A nanobody against the bacterial toxin CcdB

The surface of CcdB covered by this nanobody was made up of several strands bearing aromatic, aliphatic and small polar side chains, bordered by a polar loop and a short stretch of helix. The structures and outcomes described here were computed, and remain plausible but untested predictions of a structural model.

The target sequence was: MSQFTLYKNKDKSSAKTYPYFVNVQSDLLDNLNTRLVIPLTPIDLLDKKAPSHLCPTIHIDEGDFVMLTQQMTSVPVKILTDPVNELSTFRNEIIAAIDFLVTGI

The starting nanobody sequence was: QVQLVESGGGSVQAGGSLRLSCAASGKTSSINTMGWFRQAPGKEREGVAALEVGSGRQYYADSVKGRFTVSLDNAKNTVYLQMNSLKPEDTALYYCAATQFGGFLALSEDIYDYWGQGTQVTVSA

This is the structural model for those sequences.
Amino acid sequence: MSQFTLYKNKDKSSAKTYPYFVNVQSDLLDNLNTRLVIPLTPIDLLDKKAPSHLCPTIHIDEGDFVMLTQQMTSVPVKILTDPVNELSTFRNEIIAAIDFLVTGI
Amino acid sequence: QVQLVESGGGSVQAGGSLRLSCAASGKTSSINTMGWFRQAPGKEREGVAALEVGSGRQYYADSVKGRFTVSLDNAKNTVYLQMNSLKPEDTALYYCAATQFGGFLALSEDIYDYWGQGTQVTVSA
Repeated sequence: MSQFTLYKNKDKSSAKTYPYFVNVQSDLLDNLNTRLVIPLTPIDLLDKKAPSHLCPTIHIDEGDFVMLTQQMTSVPVKILTDPVNELSTFRNEIIAAIDFLVTGI
Repeated sequence: QVQLVESGGGSVQAGGSLRLSCAASGKTSSINTMGWFRQAPGKEREGVAALEVGSGRQYYADSVKGRFTVSLDNAKNTVYLQMNSLKPEDTALYYCAATQFGGFLALSEDIYDYWGQGTQVTVSA
């Protein structure tokens, strides 16, 4: 359940649009029973390009995705059961997107 | 510590409408999202619609978009499901549920802690 772990979305109603989500919560806050996550959507499902700073493109073995930073949400830790990848190599892009969401810079 | 009571189920012919109600009581200040789920015989329970109480954001399964509408009467702690243009495949036991969570997983039963006992909806051809 470490920061930047990518999870498969098991929810059939949303998994077509959001097949994965990433834990962006700091490991220093692992005492909490919730995690802050951001969904990923396949790049080919977008009719229109999202702003690249806010919504970085993630190219991984699972495919090509856009991280929808503005759809960040809290989830219970009990649902973090299907880790499939680590996005630590995208740390700078992910943190910059979150900073942009909060500060506009 | 949250109790949920559904009402409004029944039988209707295809093309008809029904309105389900779910009244919440108890420690309702902890609720962020209320959802409707359904289970047809021999099928897994699936999310139908959900509403985030604070933001008013609504979520719908693809199978019901444009036909079903979720709404909230905050003063009565009651969520409604207006079901229009009903089809035989909408026949199911409909459950109300509540959670402190929400977002893109609002239709995932796994985030819901409180459940009603369900109300039957039957749609005849």

Residues were numbered sequentially along each chain, without an antibody numbering scheme. At the outset the binder engaged the target through its third complementarity-determining region (CDR3). In each round a script made one replacement in the best design so far, termed the template, against which the variant was then compared.

The first round introduced Gln58Thr in CDR2, where the glutamine had no persistent contact with the target. The model indicated that the variant should bind as well as the template. Threonine made no lasting contact either, which probably explained the indifference, and Gln58 was kept.

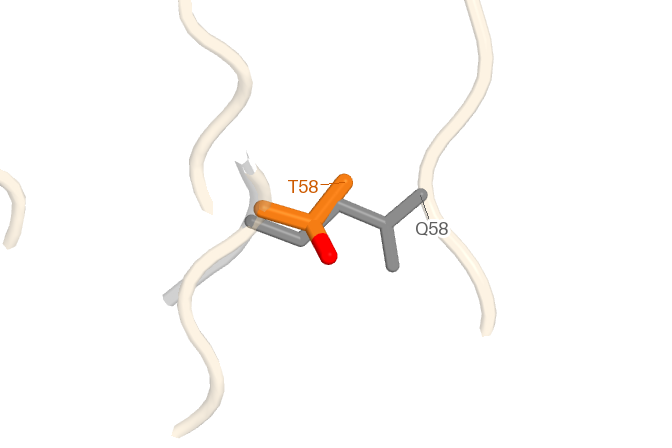
Gln58Thr, with no target residue near enough to draw; close-ups show the old side chain in gray, the new one in orange and target residues in blue. Here and below, any dashes link polar atoms that lie close in one sampled model; the text follows the consensus of the predictions, so the two can differ.

Gly102Asn added a side chain at a CDR3 position that had only grazed target Thr73. Predicted binding came out about equal to that of the template. Asn102 formed a backbone hydrogen bond to Thr73, but such a bond may merely replace one made to water, and the replacement was not adopted.

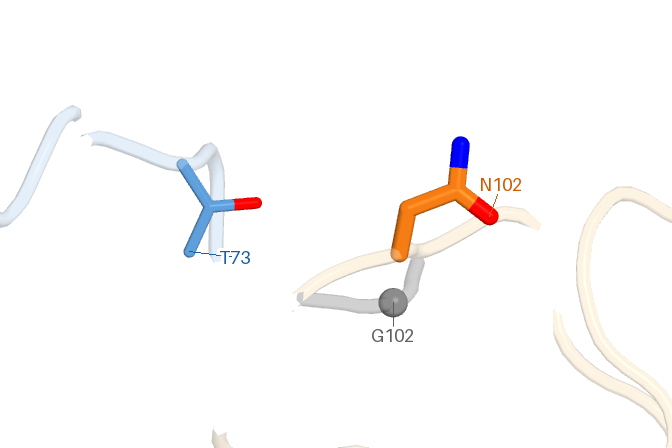
Gly102Asn beside target Thr73.

Phe104Leu altered a CDR3 residue that lay against target Tyr18, Phe21, Val37, Pro39 and Thr73. Modelled affinity fell sharply, and the variant could not be placed on the target with confidence. Although leucine is hydrophobic, it probably could not fill this largely nonpolar patch or meet its aromatic residues as a broad, flat ring could. Phe104 stayed.

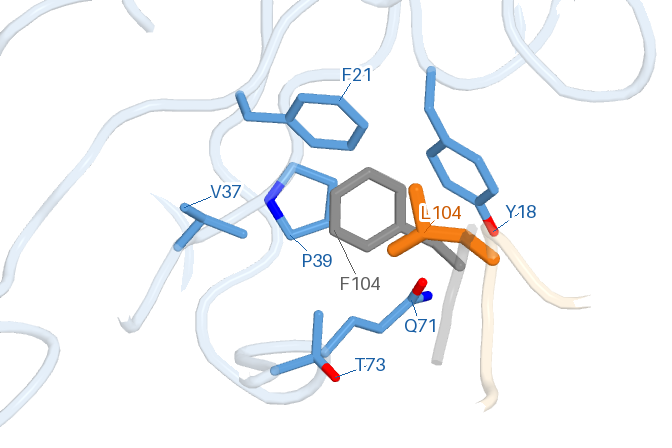
Phe104Leu with target Tyr18, Phe21, Val37, Pro39, Gln71 and Thr73.

Asp113Glu lengthened an acidic CDR3 side chain that formed a salt bridge with target Lys78. Computed affinity stood above that of the template. Yet Glu113 had no stable contact with the target, and binder Ile111 lost its packing against target Ile79, so the contacts did not account for the gain. The variant became the template.

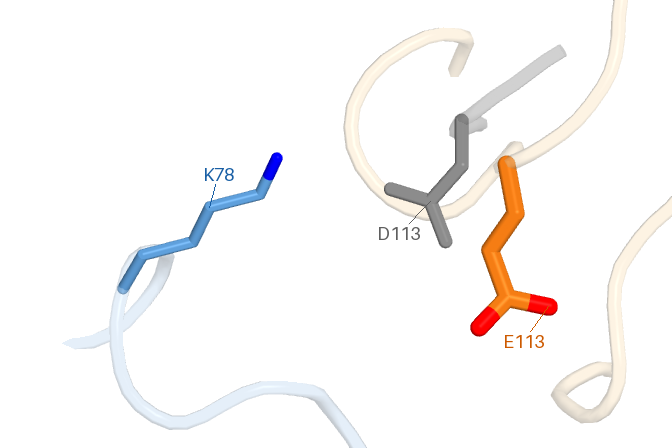
Asp113Glu near target Lys78.

Leu105His changed a CDR3 residue in light contact with target Asn9, Asp11, Ser14, Val75 and Ile79. According to the model, this variant should bind far less tightly than the template, and no reliable binding arrangement emerged. Leucine may have supported the loop's shape or sheltered nearby nonpolar surface in a way that a polar ring could not. It was retained.

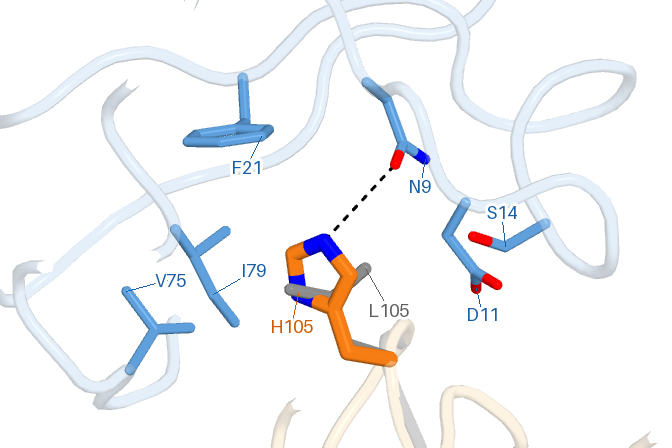
Leu105His among target Asn9, Asp11, Ser14, Phe21, Val75 and Ile79.

The next round made Leu107Asn in CDR3, where the leucine rested on target Ser13. Binding was computed to be weaker than for the template. Asparagine only brushed Asp11 and Ser13, suggesting that a nonpolar side chain covered this part of the target loop better than a polar amide. The template was unchanged.

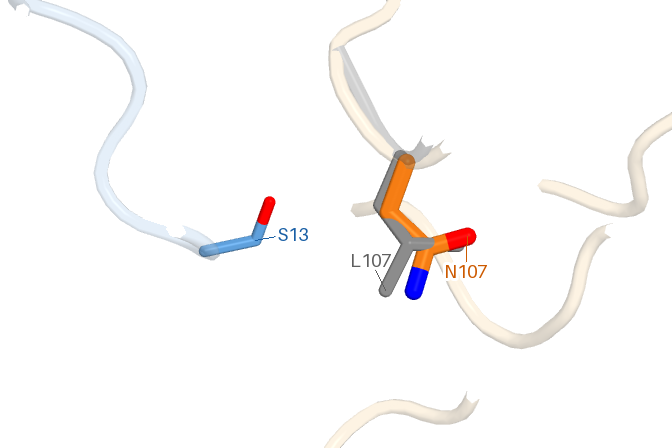
Leu107Asn beside target Ser13.

Ser108Lys placed a long, basic side chain at a CDR3 position that had packed against target Asp11. Predicted affinity slipped. Lys108 touched Asp11 and Ile79, and binder Ile111 regained Ile79, but no salt bridge formed with Asp11, and one that the template made between binder framework residue Glu44 and target Lys12 disappeared. An unpaired charge beside nonpolar surface may have offset the added packing, and Ser108 was kept.

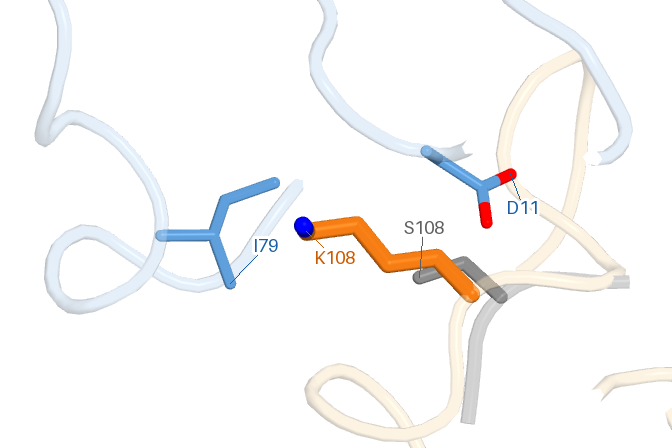
Ser108Lys with target Asp11 and Ile79.

Arg57Ile exchanged a CDR2 arginine that had no regular contact with the target. Modelled affinity stood level with that of the template. Isoleucine also stayed clear of the target, and the bridge from binder Glu44 to target Lys12 was again absent, which suggested that this bridge contributed little. The replacement was set aside.

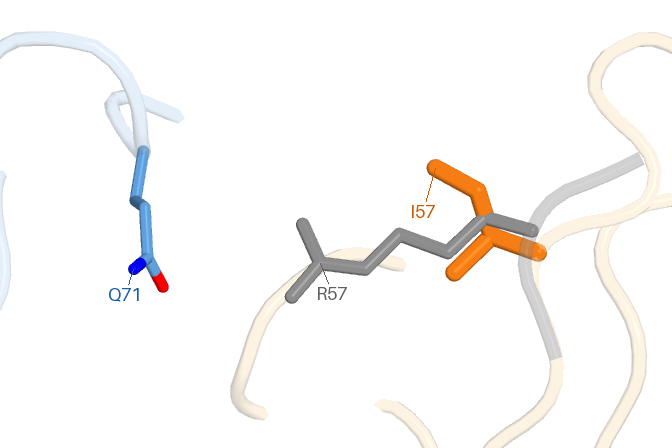
Arg57Ile near target Gln71.

Ile111Leu shifted the branch point of a CDR3 side chain that sat against target Pro76. The variant was expected to bind as well as the template. Leu111 lightly touched Val75, Pro76 and Ile79, binder Asp110 gained a backbone hydrogen bond to target Lys78, and the Glu44 bridge was lost. An aliphatic residue of the same size apparently served equally well, and Ile111 remained.

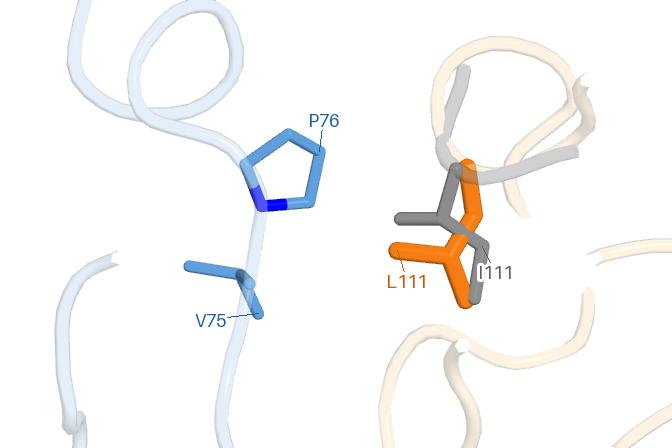
Ile111Leu with target Val75 and Pro76.

Ile111Tyr put an aromatic ring at the same position, again in place of the isoleucine on target Pro76. Predicted binding came out far weaker than for the template, with no dependable model of the complex. Given the tolerance of leucine, the likeliest cause was that the larger, rigid tyrosine did not fit the available space. The variant was discarded.

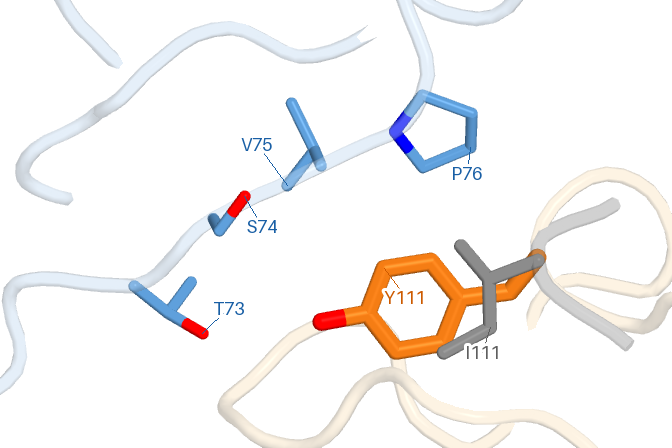
Ile111Tyr with target Thr73, Ser74, Val75 and Pro76.

Phe104Val returned to the ring lying on target Tyr18, Phe21, Val37, Pro39 and Thr73. Computed affinity dropped steeply. Valine kept Tyr18, Phe21 and Pro39 and reached Gln71, but lost Val37 and Thr73. Binder Leu105 settled against target Asp11 and Phe21, while binder Leu107 left target Ser13 and the Glu44 bridge broke. The loop seemed to have adjusted around an underfilled site without making up for the ring, and Phe104 was kept.

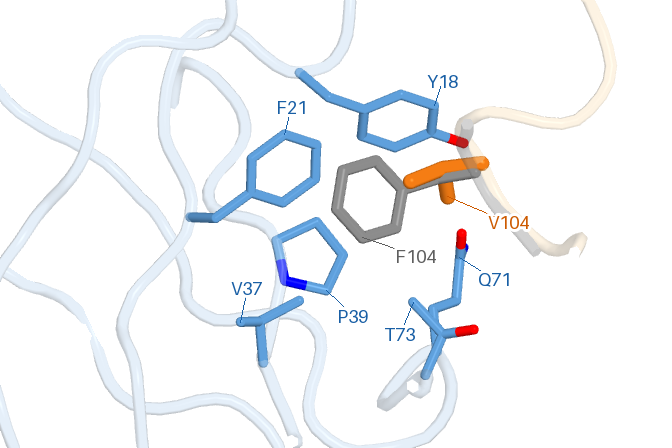
Phe104Val with target Tyr18, Phe21, Val37, Pro39, Gln71 and Thr73.

Leu107Lys revisited the leucine resting on target Ser13. Predicted affinity stood below that of the template, although lysine still packed against Ser13 and added a hydrogen bond to its backbone. Together with the asparagine result, this implied that nonpolar bulk was worth more here than hydrogen bonding, perhaps because polar groups are costly to draw out of water. Leu107 stayed.

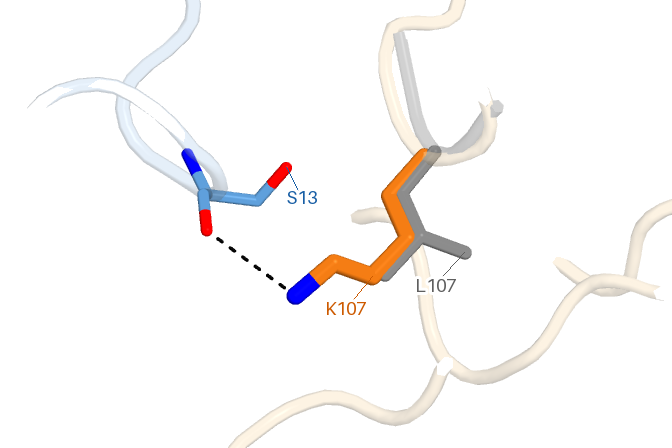
Leu107Lys beside target Ser13.

Phe101Glu replaced a CDR3 ring that covered target Thr34, Ser74, Val75 and Pro76. The model suggested that the variant should bind less tightly than the template. Glutamate hydrogen-bonded to Ser74 and still lay against Ser74 and Pro76, but gave up Thr34 and Val75. The new bond presumably failed to repay the lost hydrophobic coverage, and the phenylalanine was retained.

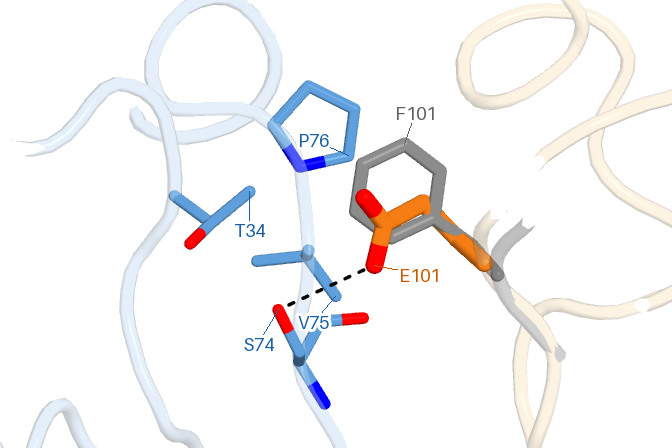
Phe101Glu with target Thr34, Ser74, Val75 and Pro76.

Asn32Arg was made in CDR1, at a position with no sustained target contact. Modelled binding came out stronger than for the template. The longer arginine just reached target Thr73, but so faint a contact explained little of the improvement. This variant, carrying both Arg32 and Glu113, became the template.

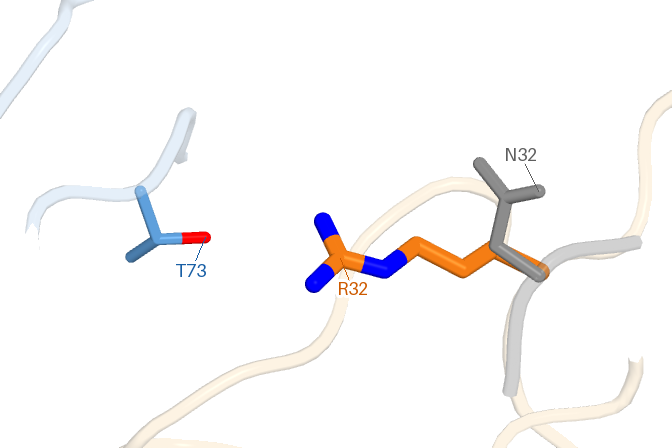
Asn32Arg near target Thr73.

Ser108Tyr enlarged the small CDR3 residue that packed against target Asp11. Predicted affinity climbed. Tyrosine lay against Lys10, Asp11 and Ile79, and binder Ile111 recovered its contact with Ile79. Lysine here had also reached Ile79 and restored that contact, so the benefit more likely came from an uncharged, flat ring spanning the target's loop and helix. Tyr108 was carried into the template.

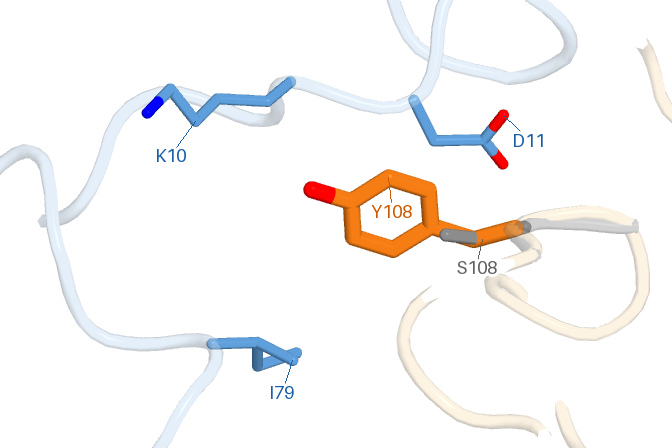
Ser108Tyr with target Lys10, Asp11 and Ile79.

Phe104Val was then repeated in the updated template, where the ring still contacted target Tyr18, Phe21, Val37, Pro39 and Thr73. Computed affinity stood far below that of the template. Valine again traded Val37 and Thr73 for Gln71, and binder Leu105 packed against target Phe21. The gains elsewhere had evidently not relieved the need for the ring, which was kept.

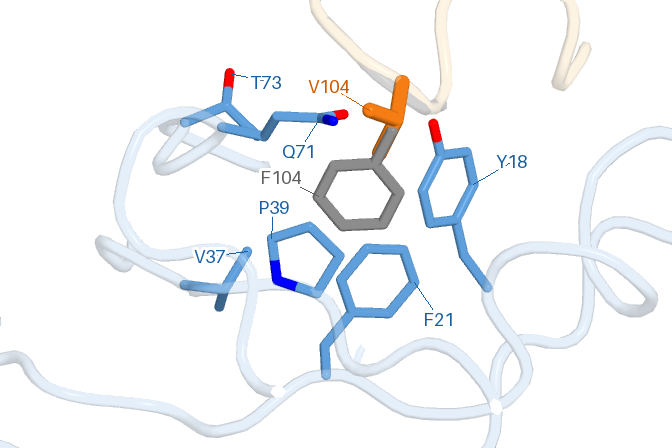
Phe104Val in the updated template, with target Tyr18, Phe21, Val37, Pro39, Gln71 and Thr73.

Gly54Ile added a branched side chain at a CDR2 position that did not consistently touch the target. The variant was predicted to bind as well as the template. Isoleucine found no partner either, in keeping with CDR2 lying outside the interface, and Gly54 remained.

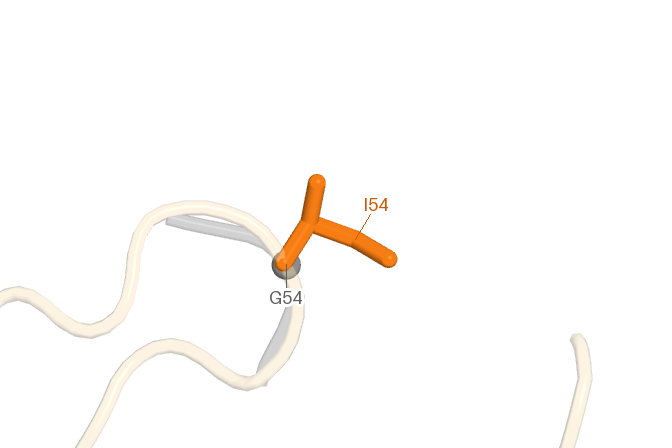
Gly54Ile, with no target residue near enough to draw.

Tyr108Phe removed the hydroxyl from the ring lying against target Lys10, Asp11 and Ile79. Predicted binding came out about equal to that of the template. Phenylalanine touched the same residues, which pointed to the ring as the useful part of the tyrosine. Tyr108 was retained.

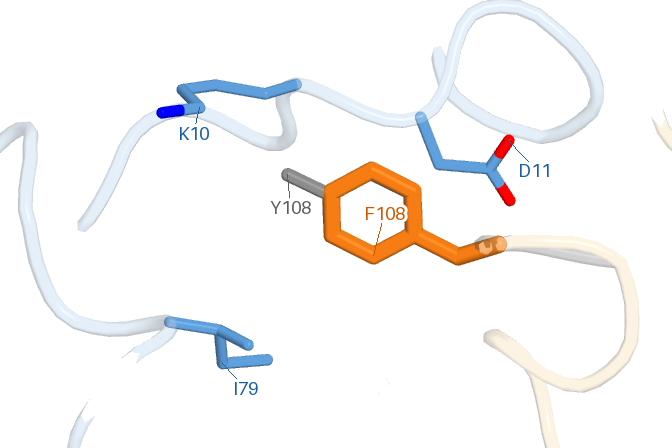
Tyr108Phe with target Lys10, Asp11 and Ile79.

The best design overall was therefore Asn32Arg + Ser108Tyr + Asp113Glu. It had a confidently modelled interface and was predicted to bind far more tightly than the starting nanobody.

Its sequence was: QVQLVESGGGSVQAGGSLRLSCAASGKTSSIRTMGWFRQAPGKEREGVAALEVGSGRQYYADSVKGRFTVSLDNAKNTVYLQMNSLKPEDTALYYCAATQFGGFLALYEDIYEYWGQGTQVTVSA

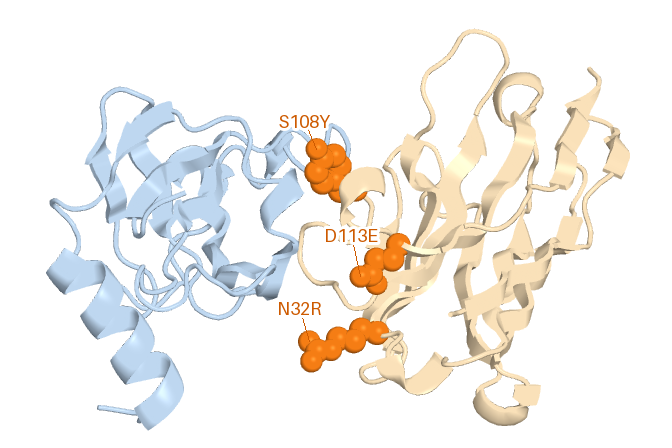
The final complex, with the target in pale blue, the binder in pale orange and the side chains that differ from the start as orange spheres.

Taken together, the predictions favored a binder that covered this surface of CcdB with closely fitted aromatic and aliphatic side chains from CDR3. They called for phenylalanine at binder position 104, on the target patch around Tyr18, Phe21, Val37 and Pro39, and at 101, across target Thr34 and Ser74 to Pro76. Binder position 108 did best with tyrosine or phenylalanine between target Lys10, Asp11 and Ile79, position 111 with isoleucine or leucine beside target Pro76, and positions 105 and 107 with leucine. Binder Arg32 and Glu113 were also preferred, for reasons the contacts left unclear, whereas the CDR2 positions tested were indifferent. The changes to avoid were smaller aliphatic residues at 104, a bulky ring at 111, and polar or charged side chains such as those tried at 101, 105, 107 and 108, even where they offered a new hydrogen bond.